# Fitting an Antibody to a Charged, Greasy Helical Surface

The target was a MarR-type regulator from Campylobacterales, a member of a family of bacterial proteins that bind DNA and control transcription. The binder was an antibody Fv with a heavy chain (HC) and a light chain (LC), each numbered sequentially from its first residue.

Target: MSFCFNALKSSTLFNQIILESLEKEGFSNLSPSLLSIFAHLAESEPTSVSALANLLSVSRQAMHKSIKILEGSNYITLEKRPTNRKEKMVVLTDRGEELVQCALMTIAKTEEKMADFLGTEAFKLFIENQERLTLFLESISHSEP

Starting binder: VH: EVQLVESGGGLVQPGGSLRLSCAASEFMYGLDYNSWVRQAPGKGLEWVSVIRGSSRKKYADSVKGRFTISRDNSKNTLYLQMNSLRAEDTGVYYCARIDYLLKMYWGQGTLVTVSS VL: DIQMTQSPSSLSASVGDRVTITCQASQDVRRRLNWYQQKPGKAPKLLIFDATSLETGVPSRFSASGSGTDFTFTISSLQPEDIATYYCHQNRRLRMTFGQGTRLEIK

The predicted pose of the binder on its target:
């Protein structure tokens, strides 16, 4: 079984675990693509809708659709920047921050179970190698064949 | 076991600046939190600042506009840049790591004294 | 910001006594509440996280209960080494806050 196919399957299963936990905690209207938006918003200062679309490699139209869903559920707000009135900045609400915190706790609990299953040292080594491979894949994805 | 070691404290005059550093033996990945918490002599704990990820930051009102939290993942180091220091900023400054379960792990602290 | 109010601010008790400290939040913090012990000249030490969960290596005489706005920390049988100041800490918000502390002394 290839690394590529196993990584895709593992990502799908992990996203399902996160989404199920968030739904049990009362966070609705989510999908795997919407979760990736939260991953970026959680670590960074507010960014524009167009910058977010570029970061996640989706069209501006697709990002606007996603942003409307998140705004409608009160996970984000759109705020104009004082220095650039044409840009609307995506800002997490208090409810959106709670969503992020819930997701992080679910990740920690799930990874603790994975470490128990594989053994702590084996899991630690797996994560280290996964990070090394991610950096390698980034380096070749910006190169022409 | 994570170890956190603060440095950069000392005596400084009002209006002066200091930069605190916190070196970690193992450092943050993803969306771990780092925080600065201070304690004036004989007083309680006061949260100062938090950073999550590379740049998601919050500050206590008493330091907003004067203090800047940052981190450098290549050096496993957290920073607190303190400008326009006041006597009420005097205290022991603790650096902390907050894991995804919101458990807080503390360094041993560095003393900052602001007096003329 | 969410204000955290501890009661009492100081407490004197005998070895073997049951000690109770309360913490009240100005807003609902769910279960996002931790308890810390700080001995003189030392950094704070985590005792309780997620409102009620005992940290690894913490003696079973320590316990806590509550959710929302009202929280209770208990030492079931006070020991001499429990002389310290105890703090509650809300972490529902990135703008976290601490209680003012409860200084515990032994008679």
């Amino acid at each position: 079984m290839s690394f590529c196919f196993n990584a895709l399957k593992s990502s799908t299963l992990f996203n399902q675990i996160i989404l199920e936990s968030l739904e049990k905690e009362g966070f609705s209207n989510l999908s795997p693509s919407l979760l990736s938006i939260f991953a970026h918003l959680a670590e960074s200062e507010p960014t524009s809708v167009s910058a977010l679309a570029n970061l996640l490699s989706v069209s501006r139209q697709a990002m606007h659709k996603s942003i409307k869903i998140l705004e409608g559920s009160n996970y984000i707000t759109l705020e104009k920047r004082p220095t650039n009135r044409k840009e609307k900045m995506v800002v997490l609400t208090d409810r959106g921050e709670e969503l992020v915190q819930c997701a992080l706790m679910t990740i920690a609990k799930t990874e603790e179970k994975m470490a128990d299953f594989l053994g702590t040292e084996a899991f630690k080594l797996f994560i280290e190698n996964q990070e090394r491979l991610t950096l390698f894949l980034e380096s070749i994805s910006h190169s022409e064949p | 076991e994570v170890q956190l070691v603060e440095s950069g404290g000392g005596l400084v005059q009002p209006g002066g600046s200091l930069r605190l550093s916190c070196a970690a033996s193992e450092f943050m990945y993803g969306l771990d939190y780092n925080s600065w918490v201070r304690q004036a002599p004989g007083k309680g704990l006061e949260w100062v600042s938090v950073i999550r990820g590379s740049s998601r930051k919050k500050y206590a009102d008493s330091v907003k506009g004067r203090f800047t939290i940052s981190r450098d993942n290549s050096k496993n180091t957290l920073y607190l840049q303190m400008n326009s220091l006041r006597a009420e900023d005097t205290g022991v400054y603790y650096c902390a790591r907050i894991d995804y379960l919101l458990k807080m792990y503390w360094g041993q602290g560095t003393l900052v004294t602001v007096s003329s | 910001d969410i204000q955290m109010t501890q009661s009492p601010s100081s407490l004197s008790a005998s070895v073997g006594d049951r000690v109770t400290i309360t913490c009240q939040a100005s807003q609902d913090v769910r279960r996002r509440l931790n308890w810390y012990q700080q001995k003189p000249g030392k950094a704070p030490k985590l005792l309780i996280f997620d409102a009620t969960s005992l940290e690894t290596g913490v003696p079973s005489r320590f316990s806590a209960s509550g959710s929302g706005t009202d929280f209770t920390f208990t030492i079931s049988s006070l020991q001499p080494e429990d002389i310290a100041t105890y703090y509650c800490h809300q972490n529902r918000r990135l703008r976290m806050t601490f209680g003012q502390g409860t200084r515990l002394e032994i008679k």

The site posed a mixed chemical problem. Acidic residues (Glu25, Glu43, Glu97, Glu98) lay near basic ones (Arg95, Lys109), and between them ran a greasy strip containing Leu104, Met105 and Ala108. A binder had to satisfy charge and grease together.

No laboratory measurement informs these pages: structures and outcomes alike were computed. Each round tried two swaps on the running best, which at first was the starting binder. A pair was carried forward only if it was predicted to bind better.

## Round 1: HC tyrosine 100 to methionine, LC arginine 92 to tyrosine

HC Tyr100 lay against the target's Leu104, Ile107 and Ala108, while LC Arg92 formed a salt bridge with its Glu98. It would seem that this pair left predicted affinity for the target about where it was, so the running best stood. Met100 kept Leu104 and Ala108, but Tyr92 made only slight contact with Glu98 and Gln101. New polar contacts from HC Tyr33, Ser54 and Lys58 may have offset the lost salt bridge.

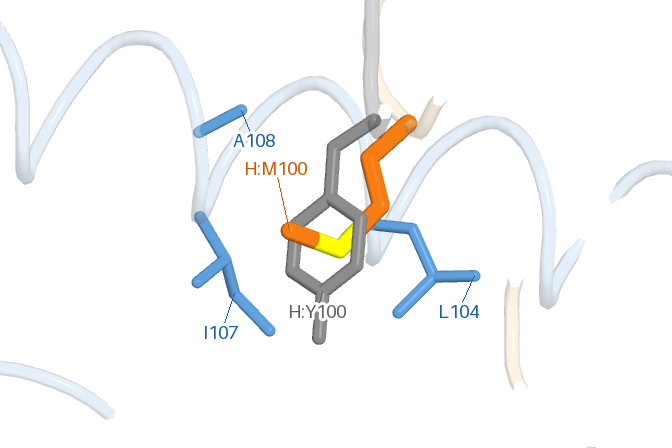
HC tyrosine 100 to methionine near the target's Leu104, Ile107 and Ala108, with the old side chain gray, the new one orange and target residues blue. The close-ups each come from a single predicted structure, whose polar contacts are dashed; some don't hold up in repeat predictions, and the text doesn't count them.

## Round 2: HC leucine 31 to phenylalanine, LC arginine 92 to aspartate

HC Leu31 rested on the target's Ala42, Glu43 and Leu104, and LC Arg92 again began in its salt bridge with Glu98. Note: this pair was expected to weaken the complex severely, and it was dropped. The variant's placement was too uncertain for contacts to be read. One plausible cause was aspartate's negative charge, which would repel Glu98, though the larger Phe31 could have contributed.

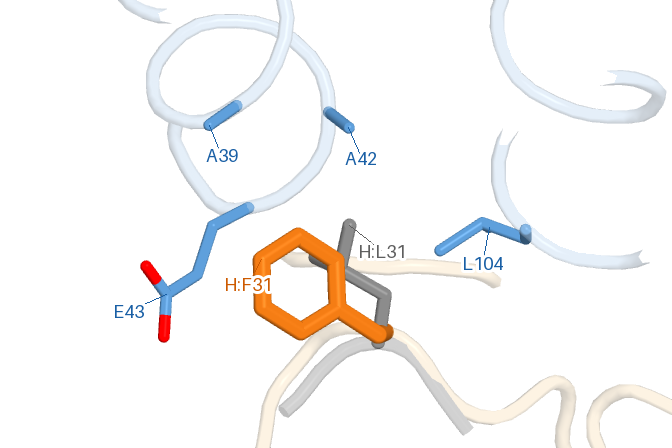
HC leucine 31 to phenylalanine beside the target's Ala39, Ala42, Glu43 and Leu104.

## Round 3: HC arginine 52 to leucine, HC tyrosine 100 to lysine

HC Arg52 paired with the target's Glu97 in a salt bridge, and its side chain also hydrogen-bonded to the backbone of Ala42. HC Tyr100 covered Leu104, Ile107 and Ala108. Carrying these swaps, the binder was, in relation to the running best, predicted to be greatly impaired in binding. No reliable docked arrangement emerged. Leucine cannot pair with Glu97, and lysine put a charge against a greasy patch; either could have hurt.

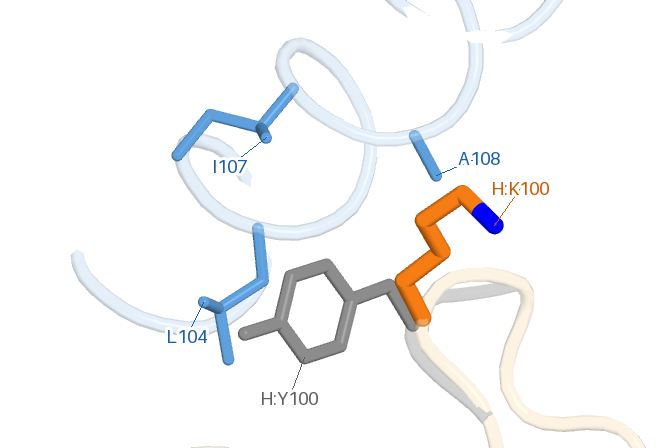
HC tyrosine 100 to lysine, laid onto the earlier design's pose, near the target's Leu104, Ile107 and Ala108.

## Round 4: HC arginine 52 to histidine, HC lysine 57 to tyrosine

Here Arg52 gave up the same contacts with Glu97 and Ala42, while HC Lys57 had no lasting contact with the target to lose. Seemingly, this variant's predicted affinity for the target, compared with that of the running best, was far lower. Its pose could not be trusted, so the contacts explain little. Histidine is shorter than arginine and often uncharged, which would make it a weaker partner for Glu97.

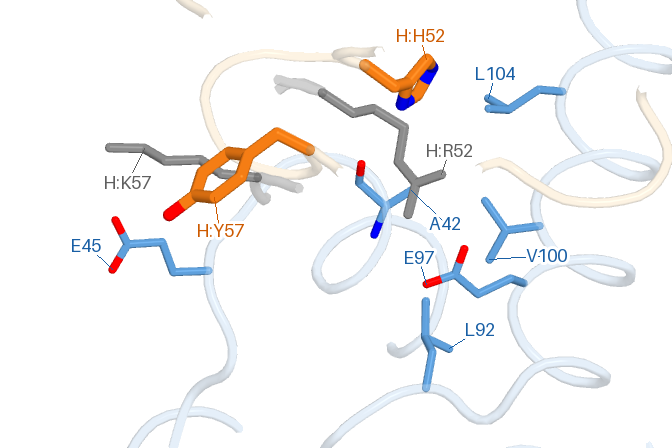
HC arginine 52 to histidine and lysine 57 to tyrosine near the target's Ala42, Glu45, Leu92, Glu97, Val100 and Leu104.

## Round 5: HC leucine 31 to isoleucine, HC arginine 56 to lysine

Leu31 held its place against Ala42, Glu43 and Leu104. HC Arg56 lay on Ala42 and Glu43, shared a backbone-to-backbone hydrogen bond with Glu43, and formed a salt bridge with Glu97. It would seem that this pair left predicted affinity for the target lower. Ile31 lost Ala42, and Lys56 kept only the salt bridge. Backbone hydrogen bonds from HC Ser54 and Ser55 to Glu43 also disappeared, so charge alone was perhaps not enough at position 56.

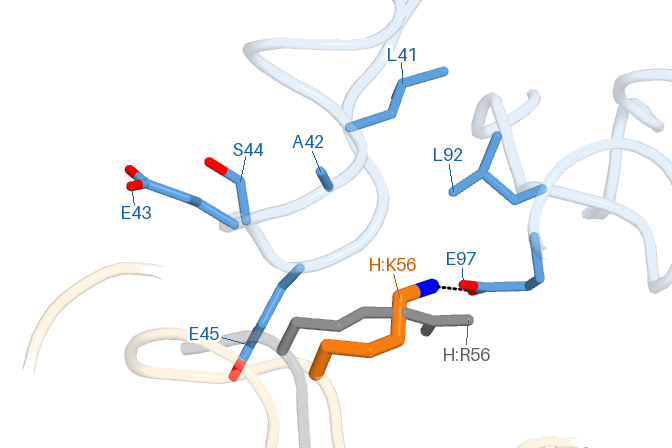
HC arginine 56 to lysine near the target's Leu41, Ala42, Glu43, Ser44, Glu45, Leu92 and Glu97.

## Round 6: HC serine 55 to glycine, LC arginine 32 to phenylalanine

HC Ser55 hydrogen-bonded to the target's Glu43 through its backbone and to the backbones of Glu43 and Glu45 through its side chain. LC Arg32 lay on Met105. Note: this pair was expected to weaken the complex greatly. The model settled on no dependable pose. Glycine has no hydroxyl with which to replace the serine's side-chain bonds, a likely but unproven cause.

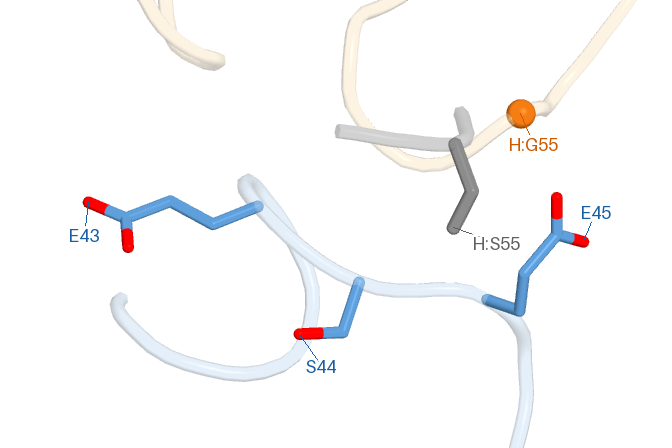
HC serine 55 to glycine beside the target's Glu43, Ser44 and Glu45.

## Round 7: HC glycine 53 to serine, HC leucine 102 to arginine

HC Gly53 only grazed the target's Glu43, and HC Leu102 sat on Met105. Carrying these swaps, the binder was, in relation to the running best, predicted to be severely impaired in binding. Its position on the target was unclear, leaving no new contacts to interpret. Arginine may have suited the greasy Met105 poorly, but the serine cannot be ruled out.

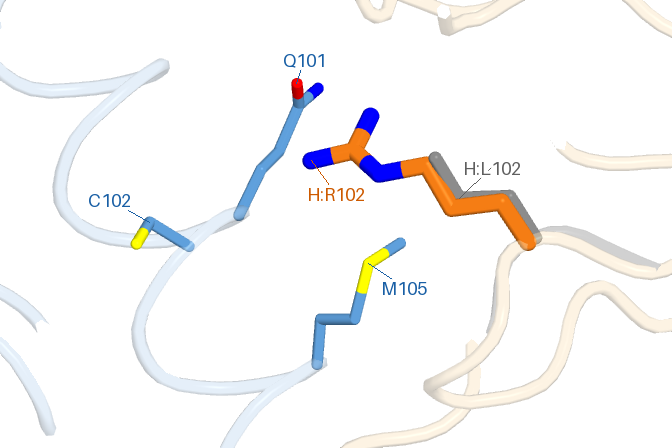
HC leucine 102 to arginine, laid onto the earlier design's pose, near the target's Gln101, Cys102 and Met105.

## Round 8: HC leucine 31 to arginine, HC lysine 57 to arginine

Leu31 once more started on Ala42, Glu43 and Leu104, and Lys57 had no steady partner. Seemingly, this variant's predicted affinity for the target, compared with that of the running best, was about the same, and neither swap was kept. Arg31 stayed on Glu43 and Leu104 and added a salt bridge with Glu43; Arg57 still found no partner. The new charge pairing may have made up for backbone hydrogen bonds that Ser55 and Arg56 lost to Glu43.

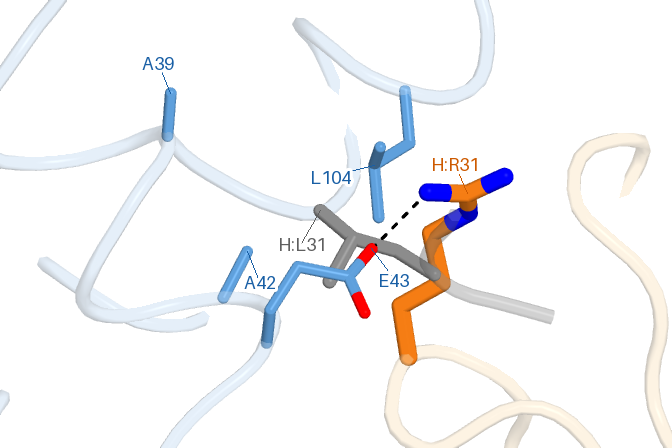
HC leucine 31 to arginine near the target's Ala39, Ala42, Glu43 and Leu104.

## Round 9: HC leucine 31 to tyrosine, HC arginine 52 to phenylalanine

The starting contacts were Leu31's greasy ones and Arg52's salt bridge with Glu97. It would seem that this pair left predicted affinity for the target lower. Tyr31 moved to Ala108, while Phe52 lay on Ala42 and Leu104. Tyr100 gained a hydrogen bond to Glu112, but Phe52 could not replace the charge pairing with Glu97, which probably mattered.

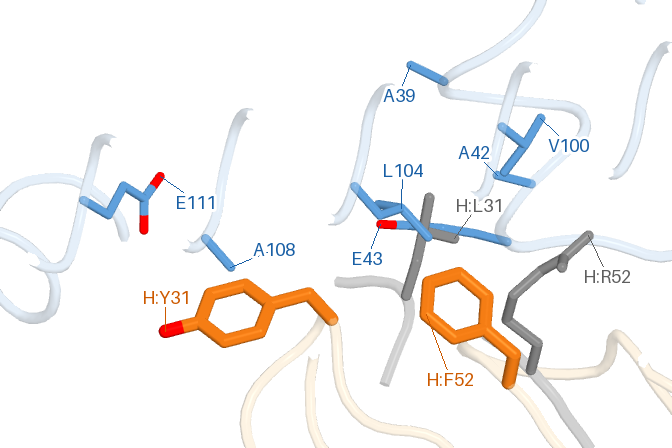
HC leucine 31 to tyrosine and arginine 52 to phenylalanine near the target's Ala39, Ala42, Glu43, Val100, Leu104, Ala108 and Glu111.

## Round 10: HC arginine 52 to leucine, HC glycine 53 to asparagine

Arg52 had its usual bonds to Glu97 and Ala42, and Gly53 its faint touch on Glu43. Note: this pair was expected to weaken the complex drastically. Again there was no pose worth reading. Losing the positive charge opposite Glu97 is a reasonable suspect, with asparagine's added bulk a second.

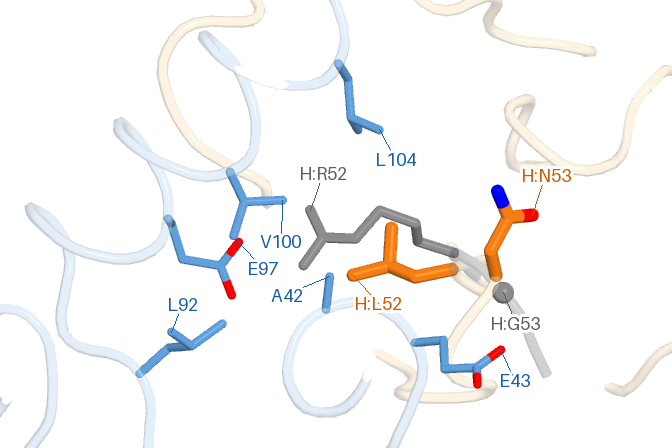
HC arginine 52 to leucine and glycine 53 to asparagine, laid onto the earlier design's pose, near the target's Ala42, Glu43, Leu92, Glu97, Val100 and Leu104.

## Round 11: HC tyrosine 33 to alanine, LC arginine 32 to phenylalanine

HC Tyr33 brushed the target's Gln101 and Leu104, and LC Arg32 lay on Met105. Carrying these swaps, the binder was, in relation to the running best, predicted to be improved in binding, so both were carried forward. Ala33 made no steady contact, while Phe32 settled against Glu98. Ser54's side chain gained a hydrogen bond to Glu43's backbone. Arg32 had formed no salt bridge, so its charge was perhaps expendable, but the two swaps were not separated.

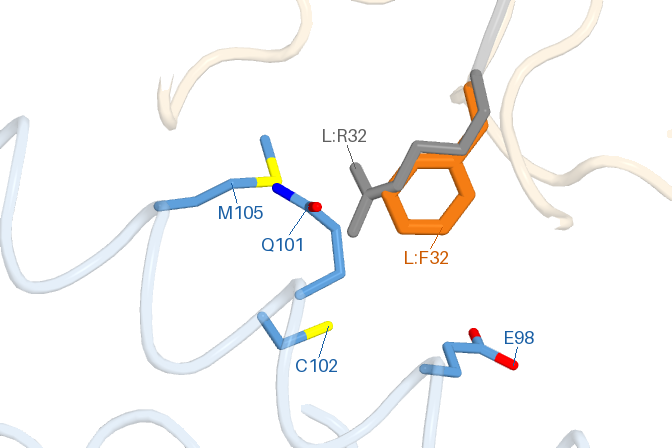
LC arginine 32 to phenylalanine near the target's Glu98, Gln101, Cys102 and Met105.

## Round 12: HC serine 54 to lysine, HC tyrosine 100 to histidine

In the new running best, Ser54 hydrogen-bonded to Glu43 through both backbone and side chain. Tyr100's backbone bonded to Gln101, and its ring lay on Leu104 and Ile107. Seemingly, this variant's predicted affinity for the target, compared with that of the running best, was about the same, so the pair was not adopted. Lys54 shifted to Glu45, and His100 kept all but Ile107. Arg56 gained contacts with Ala42 and Glu97 as Ser55 lost its hold on Glu45, a rough balance.

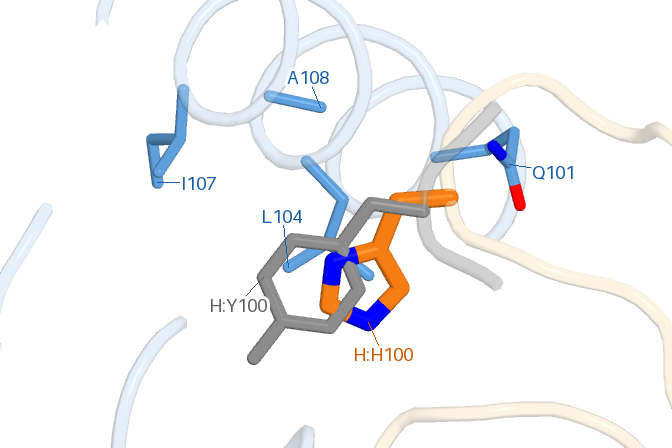
HC tyrosine 100 to histidine near the target's Gln101, Leu104, Ile107 and Ala108.

## Round 13: HC arginine 56 to leucine, LC arginine 30 to serine

Arg56 now lay on Leu92 and kept its salt bridge with Glu97, while LC Arg30 had salt bridges with Glu25 and Glu98. It would seem that this pair left predicted affinity for the target lower. Leu56 covered Ala42 and Glu43 and regained a backbone hydrogen bond to Glu43; Ser30 kept only a hydrogen bond to Glu25. The lost charge pairings probably outweighed the added packing.

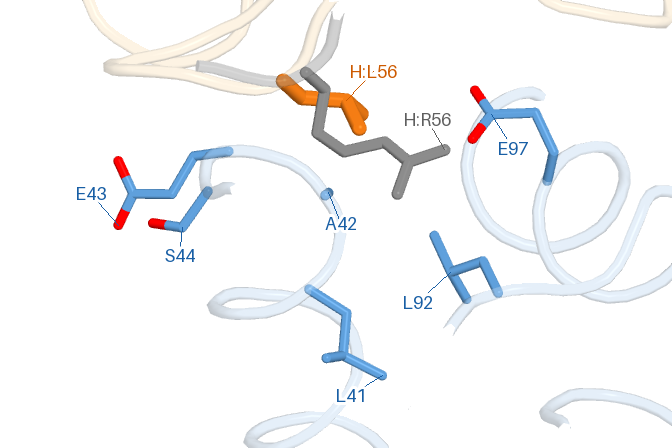
HC arginine 56 to leucine near the target's Leu41, Ala42, Glu43, Ser44, Leu92 and Glu97.

## Round 14: HC arginine 56 to tyrosine, HC tyrosine 100 to glycine

Arg56 began with the same hold on Leu92 and Glu97, and Tyr100 with its backbone bond to Gln101 and its packing on Leu104 and Ile107. Note: this pair was expected to strengthen the complex with the target, and both swaps were kept. Tyr56 spread over Ala42, Glu43, Ser44, Leu92 and Glu97, with hydrogen bonds to Glu43 and Glu97, while Gly100 touched the target only lightly. Tyrosine's mix of aromatic surface and polar hydroxyl plausibly suited position 56, though glycine's share is unknown.

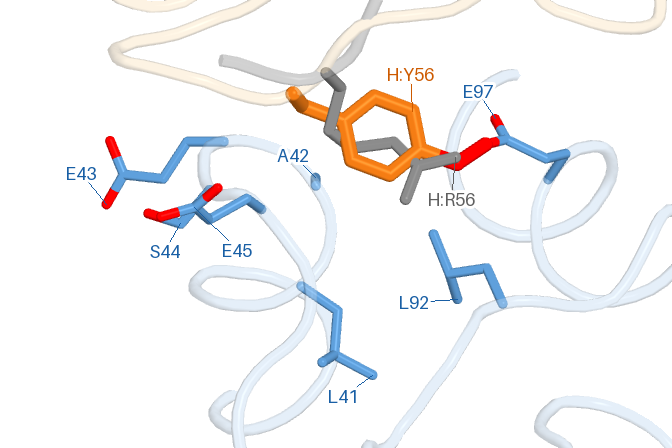
HC arginine 56 to tyrosine near the target's Leu41, Ala42, Glu43, Ser44, Glu45, Leu92 and Glu97.

## The final design

The last running best was the best overall. It carried HC Ala33, Tyr56 and Gly100 with LC Phe32, and was predicted to bind far better than the starting antibody.

Final binder: VH: EVQLVESGGGLVQPGGSLRLSCAASEFMYGLDANSWVRQAPGKGLEWVSVIRGSSYKKYADSVKGRFTISRDNSKNTLYLQMNSLRAEDTGVYYCARIDGLLKMYWGQGTLVTVSS VL: DIQMTQSPSSLSASVGDRVTITCQASQDVRRFLNWYQQKPGKAPKLLIFDATSLETGVPSRFSASGSGTDFTFTISSLQPEDIATYYCHQNRRLRMTFGQGTRLEIK

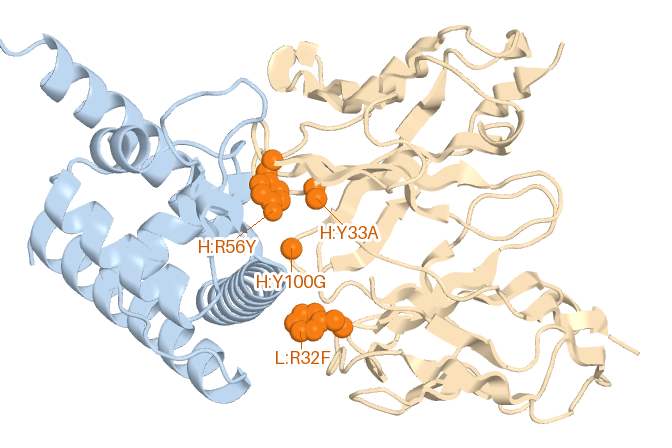
The whole final complex, with the target pale blue, the binder pale orange and side chains that differ from the start shown as orange spheres.

## What this target wants from a binder

The predictions favored a positive charge at HC position 52, where arginine faced the target's Glu97 and Ala42. Every pair that replaced it, with leucine, histidine or phenylalanine, fared worse, though never in isolation. Position 56 favored a side chain that was both broad and polar: lysine and leucine each came with a loss, tyrosine with a gain.

HC Ser54 and Ser55 held the Glu43 and Glu45 edge by hydrogen bonds. Lysine was tolerated at 54, but glycine at 55 appeared in a pair that failed badly. The same LC Phe32 later featured in an improved pair, which shifts suspicion toward Gly55 without proving it.

Greasy contacts suited HC Leu31 and Leu102. Arginine at 31 was tolerated in its pair; at 102, beside Met105, it came with a large loss. HC position 100 seemed not to need a large side chain, since methionine and histidine changed little and glycine joined an improvement.

On the light chain, Arg30, Arg92 and Arg93 faced the acids Glu25, Asp94 and Glu98, and Phe32 lay on Cys102 and Met105. The predictions advised against an acid at LC 92 and, more tentatively, against replacing HC Gly53.